The target is a DUF1934 domain-containing protein from Halobacteroidaceae, possibly just one domain of it.

Target sequence: MTKEVSIKITGKQKNGTEETEINNHTKGKFYNKQGTYYLRYQEEAKGLKGVNTTLKIEDNQVTLIRQGKVRTIQEFMPQTKTKFDYKTPYGRLELEIEVEILNVNIGSRAGEINLKYQLYDKQGLIGTNWLNIVYKEE

Starting nanobody, numbered sequentially along the chain: QVQLVESGGGLVQSGDSLRLSCTASGRVSLFASIGWYRQAPGKRRELVADILFDGTTNYADSVKGRFTISRDNTKDTVYLQMNSLKPEDTAVYYCNAEGLIIRVQYWGKGTQVTVSS

Modelled complex:
């Protein structure tokens, strides 16, 4: 059963003493397919407009899937380093995520995903990031 | 550790040109957008020009035809060529970028541009 939801997405990055935050509010769909939960919405950032994002939510893993002119699959698993490709019209980027915290509270009418991780490129640590996603049935 | 460092500001006369540079500590190709905002005394910060991930450029109406934004991915630098400068272009110019993967905003410390009559 697919539900219409409001979604609040907060991103935070800490680099040394400097802290940067994004607050985004959007609408999306929440559904269960064969025991796996999905949260799907369109990206609204400049340069990503029209890109669809799907969060595949499992017991101990969240997978972020982007489709459109940008394509990526990012796996968030507790206490795990994972590499991923970020595919663009101009090339492929290879990045790495190290997950420190993953908390998932999924309900039929509302839910929350809380995530703390480090992001790396070839030159090293980019930053420590917090991602908080809250959805609520409309 | 993404940092944006502006350079190229200064004092010039009306009609002169300046070229601003913004160098990123990371790869500039990793931004969903990167560009320039400006803030004059007592005014709101306004977009001047930016380059999106796909290469699309955008300009404020007040600078179209006079300013050109460009990107050099090999130097991780974005340039703002400012021609036919006017006193009303006087402002602090800030480099701004938004991350492609994580939608985090990055701001430079700004560079002063002063255009005298």

Every structure and binding outcome here is a computed prediction, and nothing has been measured.

## Mutant 1

Q: What does V104W, a much larger side chain in the nanobody's CDR3, do?

A: Predicted binding is essentially unchanged. The model cannot place the nanobody reliably with either residue, so there are no contacts to compare. The starting sequence remains the working design.

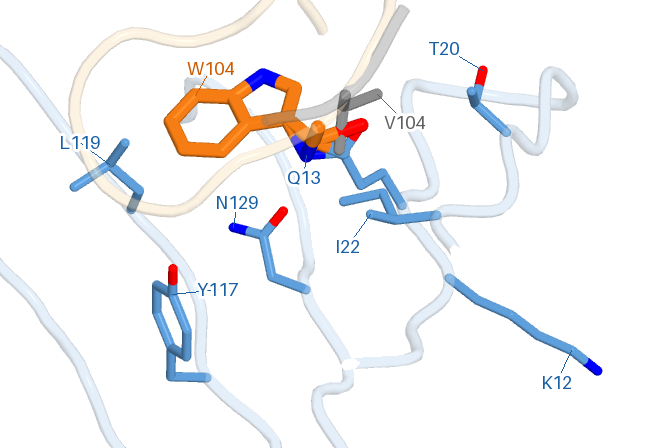
V104W near target K12, Q13, T20 and I22, with the old side chain gray, the new one orange and the target's residues blue. Throughout, dashed lines are the polar contacts of just the one model drawn; some don't hold up in repeat predictions, and the text doesn't count them.

## Mutant 2

Q: What if two CDR3 isoleucines become charged, in I101R/I102D?

A: The pair is predicted to impair binding, and we discard it. The placement is still uncertain, so contacts cannot explain why. Burying charges is costly, and these positions may need to be nonpolar, though we cannot tell which change matters.

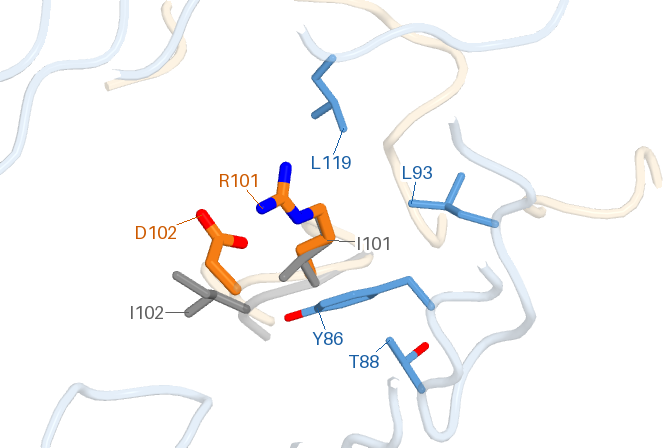
I101R/I102D near target Y86, T88, L93 and L119, with the old binder superimposed on the new pose.

## Mutant 3

Q: How does D50N/F53I in CDR2 fare?

A: It is expected to be a far stronger binder and becomes the working design. The nanobody now settles into a definite position. Its I53 rests against target T88 and Y90, while its N50 only grazes target K46.

A compact, branched side chain may fit that loop better than a phenyl ring. Removing the charge at binder position 50 could also matter, and since the changes arrive together, neither can claim the credit.

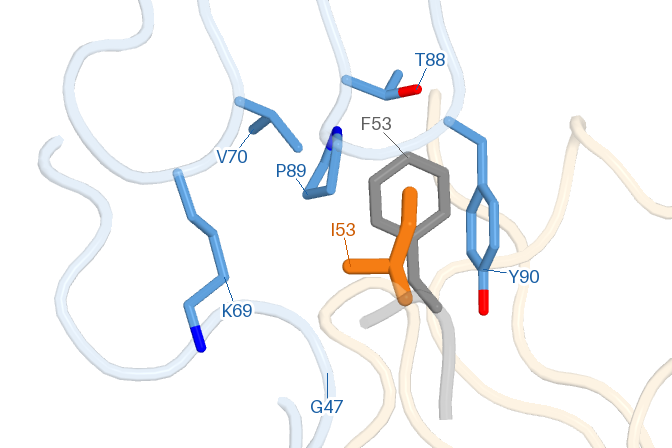
F53I with target K69, V70, T88, P89 and Y90.

## Mutant 4

Q: Does the hydroxyl added by A32S in CDR1 make a difference?

A: By the model, the mutant is about as likely to bind, so we keep alanine. Both small side chains lie against target G47 and L48.

Elsewhere, binder Q1 gains a backbone hydrogen bond with target L125, and binder R27 and V104 meet target D121 and K12, respectively. Binder I101 loses its backbone hydrogen bond to target R66. These shifts bring no net predicted gain.

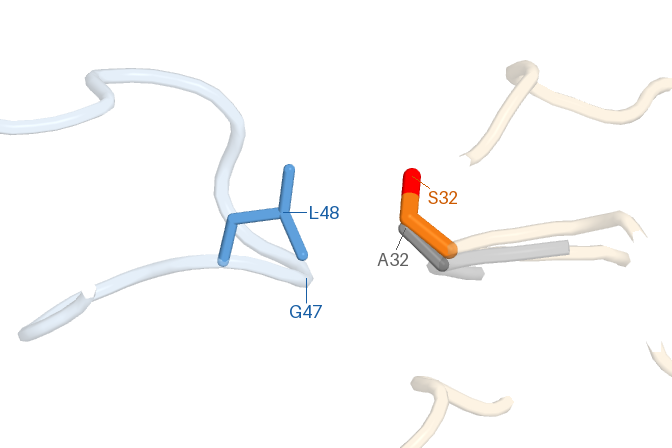
A32S beside target G47 and L48.

## Mutant 5

Q: What follows from S29L, which puts a larger, nonpolar residue in CDR1?

A: This is a far poorer predicted binder, and we drop it. Binder S29 only brushes target L93, and with leucine the model no longer finds a dependable placement. So slight a contact does not explain the loss. The binding arrangement of this working design may simply be easy to upset.

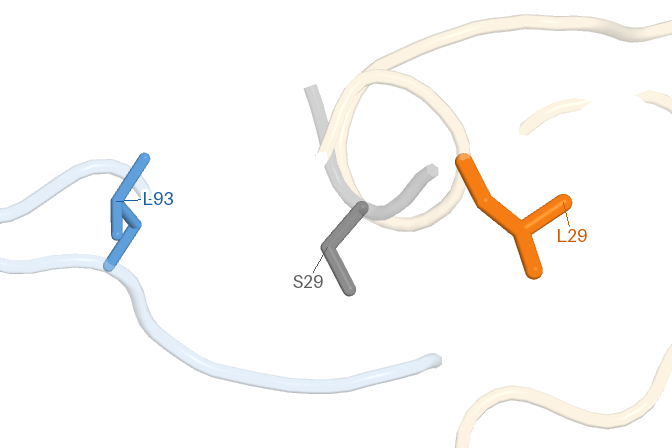
S29L with target L93.

## Mutant 6

Q: What happens to CDR3 with L100M/V104P?

A: Predicted binding is greatly impaired, and the working design stands. Binder L100 had nestled against target V70 and Y86, with its backbone hydrogen-bonded to target R66. Binder V104 had covered target Q13, T20 and I22. The mutant has no reliable placement.

Methionine is more flexible than leucine, while proline restricts the backbone and lacks an amide hydrogen. Either could unsettle this well-engaged loop.

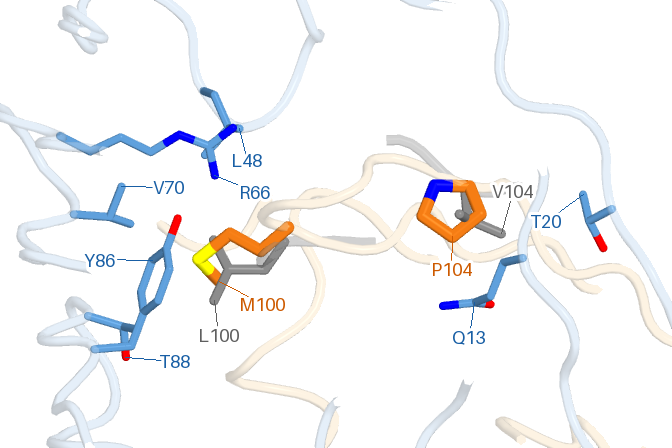
L100M/V104P superimposed on the earlier design's pose, near target Q13, T20, R66, V70 and Y86.

## Mutant 7

Q: Does it matter if I101V trims one carbon from CDR3?

A: Yes, the change is predicted to improve binding, and we carry it forward. Binder I101 contacted target Y86, L95 and L119 and made a backbone hydrogen bond to target R66. Valine keeps Y86 and L119 but gives up L95 and, in this structure, the hydrogen bond.

Lost contacts do not explain a gain. Perhaps the shorter side chain sits more comfortably in this hydrophobic patch.

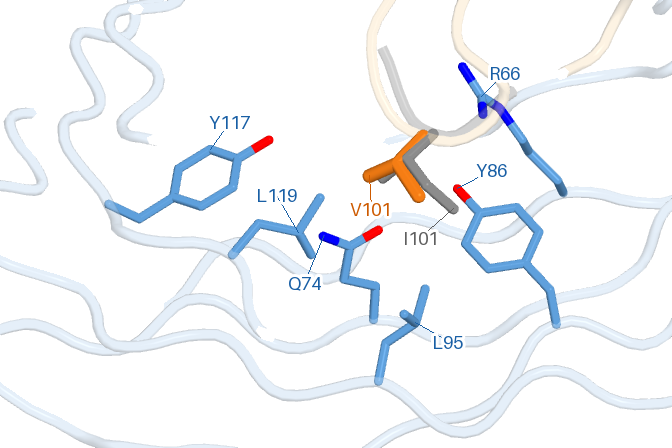
I101V among target R66, Y86, L95 and L119.

## Mutant 8

Q: What is the effect of giving a CDR1 glycine a side chain, in G26S?

A: We get a weaker expected binder and retain glycine. The backbone of binder G26 hydrogen-bonds to target Q123, whereas serine makes no lasting contact. Neighboring R27 also loses its salt bridge with target D121, its contact with Q123 and its hydrogen bond to the G124 backbone.

New contacts from binder R71 to target Y90 and binder R103 to target N24 do not compensate. Glycine probably permits a backbone shape that presents R27 to this target loop.

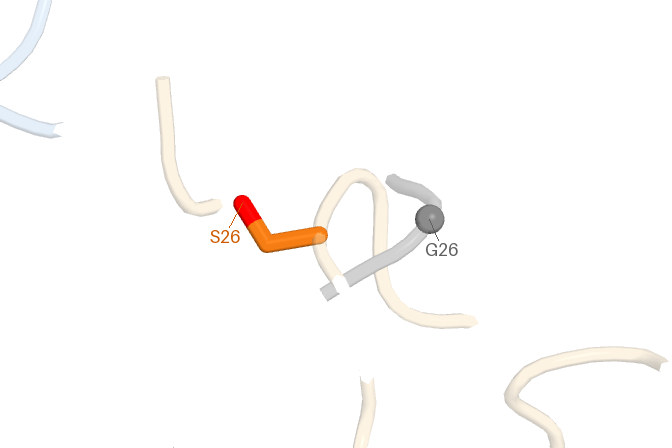
G26S with the old binder superimposed on the new pose, and no target residue close enough to draw.

## Mutant 9

Q: Where does S33P/T57I, spanning CDR1 and CDR2, take us?

A: The mutant is much less likely to bind, by the model, and is set aside. Neither position consistently touches the target before or after, so the effect appears indirect.

Binder A32 loses target G47 and L48, and binder L52 loses target K46, despite new backbone hydrogen bonds from binder G55 and L100 to target Y90 and Y86, respectively. Proline may distort CDR1, but T57I could also contribute.

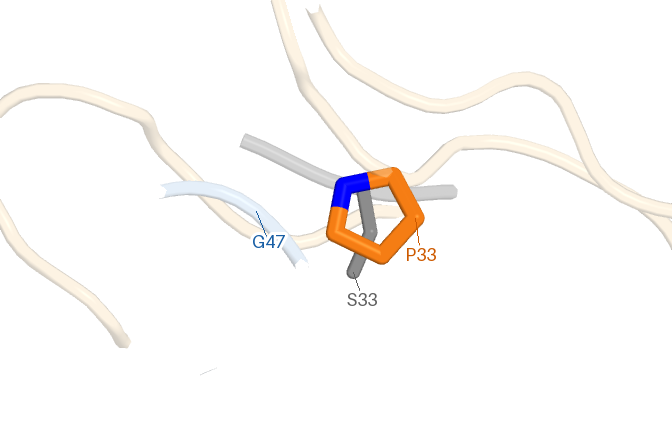
S33P near target G47.

## Mutant 10

Q: What if A32S returns with a CDR3 proline, as A32S/R103P?

A: This is a better predicted binder, and both changes enter the working design. Binder S32 keeps alanine's contacts with target G47 and L48. Binder R103 had touched target A45 and hydrogen-bonded to N24, while proline sits against A45 and I22.

Binder S33 now meets target K46, and binder E98 reaches target A45 and the K46 backbone. Meanwhile, binder L52 leaves target K46 and G47, and binder Q1 loses its packing against target G16.

Since A32S alone was neutral in an earlier design, proline is the likelier contributor, perhaps by stiffening CDR3 against a nonpolar surface. It is not tested alone, however.

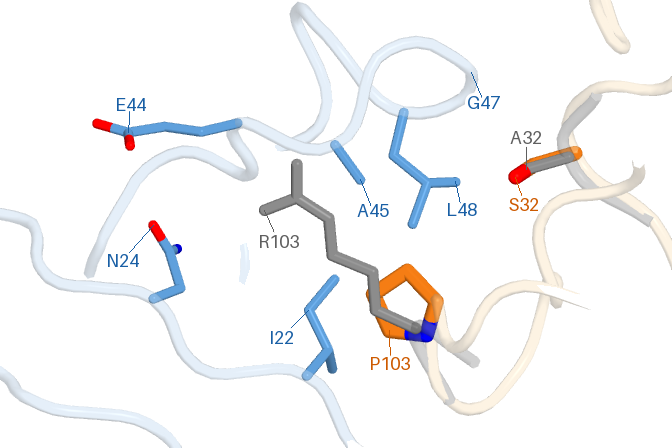
A32S/R103P with target I22, N24, A45, G47 and L48.

## Mutant 11

Q: How do the polar replacements I53T/Q105D perform?

A: They are predicted to impair binding, so neither is kept. Binder I53 fits against target V70, T88 and Y90, but threonine only skims that area. Binder Q105 lightly touched target T20 and K46, and aspartate forms a salt bridge with K46, as binder E98 now does too. Binder R27 loses target I126 and its hydrogen bond to the L125 backbone.

A plausible reading is that the new salt bridges cannot repay the lost nonpolar packing, although the two changes are not separated.

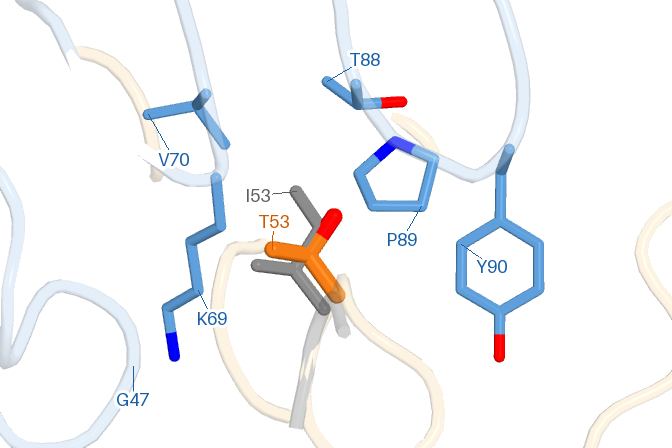
I53T with target G47, V70, T88, P89 and Y90.

## Mutant 12

Q: What do we get from I102L/Q105T in CDR3?

A: Expected binding stays about level, and the working design stays too. Leucine preserves isoleucine's contacts with target G11 and N129 and adds I22. Binder T105 grazes target T20, as glutamine did, but no longer reaches K46. Binder Q1 regains its packing against target G16.

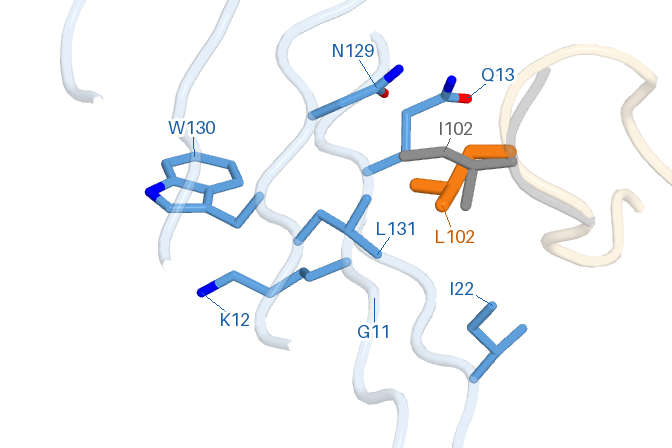
I102L with target G11, I22 and N129.

## Mutant 13

Q: And I102L by itself?

A: It is neither a better nor a poorer predicted binder, so isoleucine remains. Leucine again touches target G11, I22 and N129, and binder Q1 again meets target G16. The site seems to accept either isomer, and the comparison suggests that Q105T matters little.

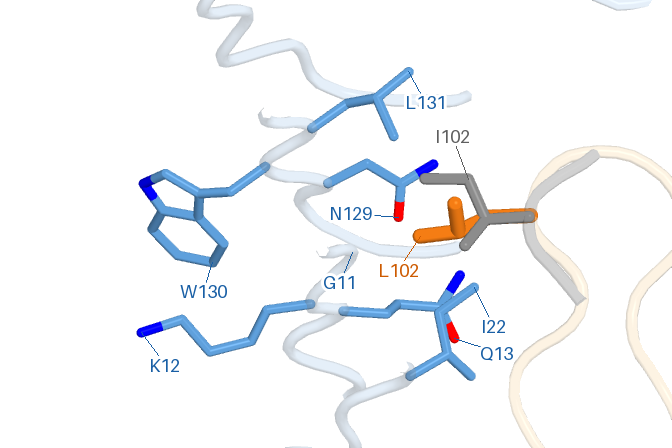
I102L alone, beside target G11, I22 and N129.

## Mutant 14

Q: What about removing a CDR1 hydroxyl as well, in S33A/I102L?

A: The model finds binding about equally likely, and we adopt neither change. Binder A33 contacts target K46 just as serine does, so the hydroxyl appears dispensable. Binder L102 keeps target G11 and N129 and adds K12, while binder R27 loses target I126.

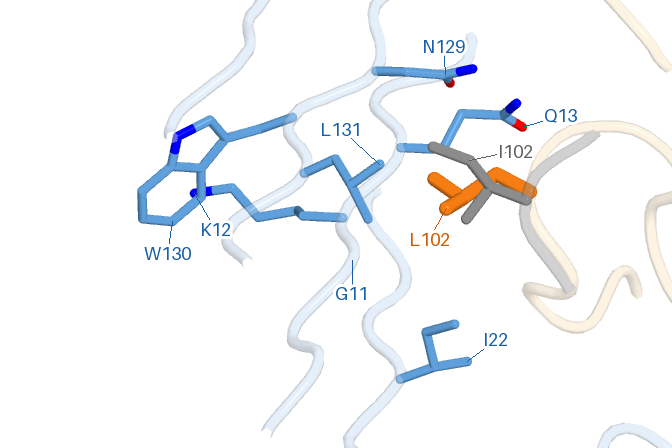
I102L with target G11, K12 and N129.

## Mutant 15

Q: How does S29L behave in the present design, paired as S29L/I34V?

A: Predicted binding hardly moves, and the working design is retained. Binder L29 trades serine's faint contact with target L93 for packing against Y90. Binder position 34 has no consistent target contact with either residue.

Leucine at 29 is therefore not always harmful. Either the intervening changes or I34V may allow it, and we cannot tell which.

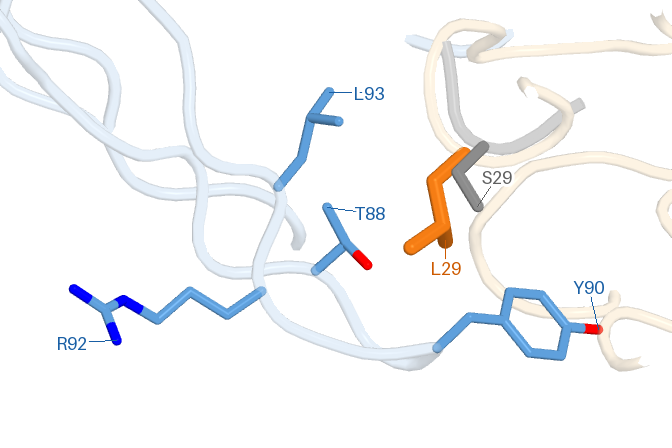
S29L with target T88, Y90, R92 and L93.

## What the target wants

The best design carries A32S/D50N/F53I/I101V/R103P. It has a confidently modelled interface and is expected to be a far stronger binder than the start.

Final sequence: QVQLVESGGGLVQSGDSLRLSCTASGRVSLFSSIGWYRQAPGKRRELVANILIDGTTNYADSVKGRFTISRDNTKDTVYLQMNSLKPEDTAVYYCNAEGLVIPVQYWGKGTQVTVSS

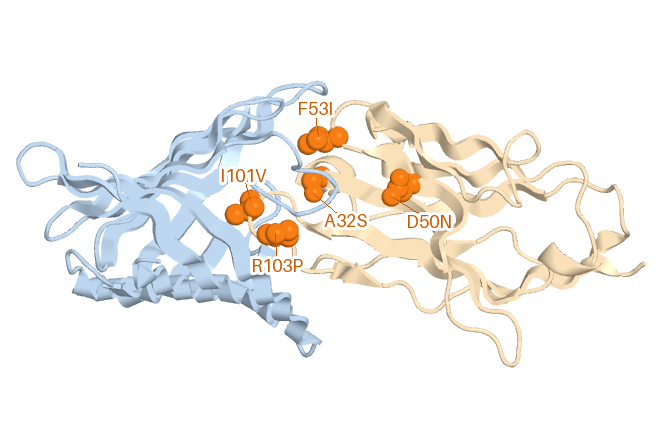
The final complex, with the target pale blue, the binder pale orange and the side chains that differ from the start as orange spheres.

The predictions favor a compact, nonpolar CDR3. Binder L100 and V101 cover target V70, Y86 and L119, and in this design both hydrogen-bond to target R66 through their backbones. Binder position 102 takes isoleucine or leucine against target G11 and N129, while P103 and V104 cover the surface around target I22.

In CDR2, they favor isoleucine at 53, introduced with N50, against target V70, T88 and Y90, with binder D54 pairing with target K69. In CDR1, they favor G26 and R27 for the target loop from D121 to L125, and alanine or serine at 32 and 33 beside target K46 to L48.

They disfavor serine at binder position 26 and the pairs I101R/I102D, L100M/V104P, S33P/T57I and I53T/Q105D, in which individual blame is unresolved. Leucine at binder position 29 is a risk that depends on the surrounding sequence.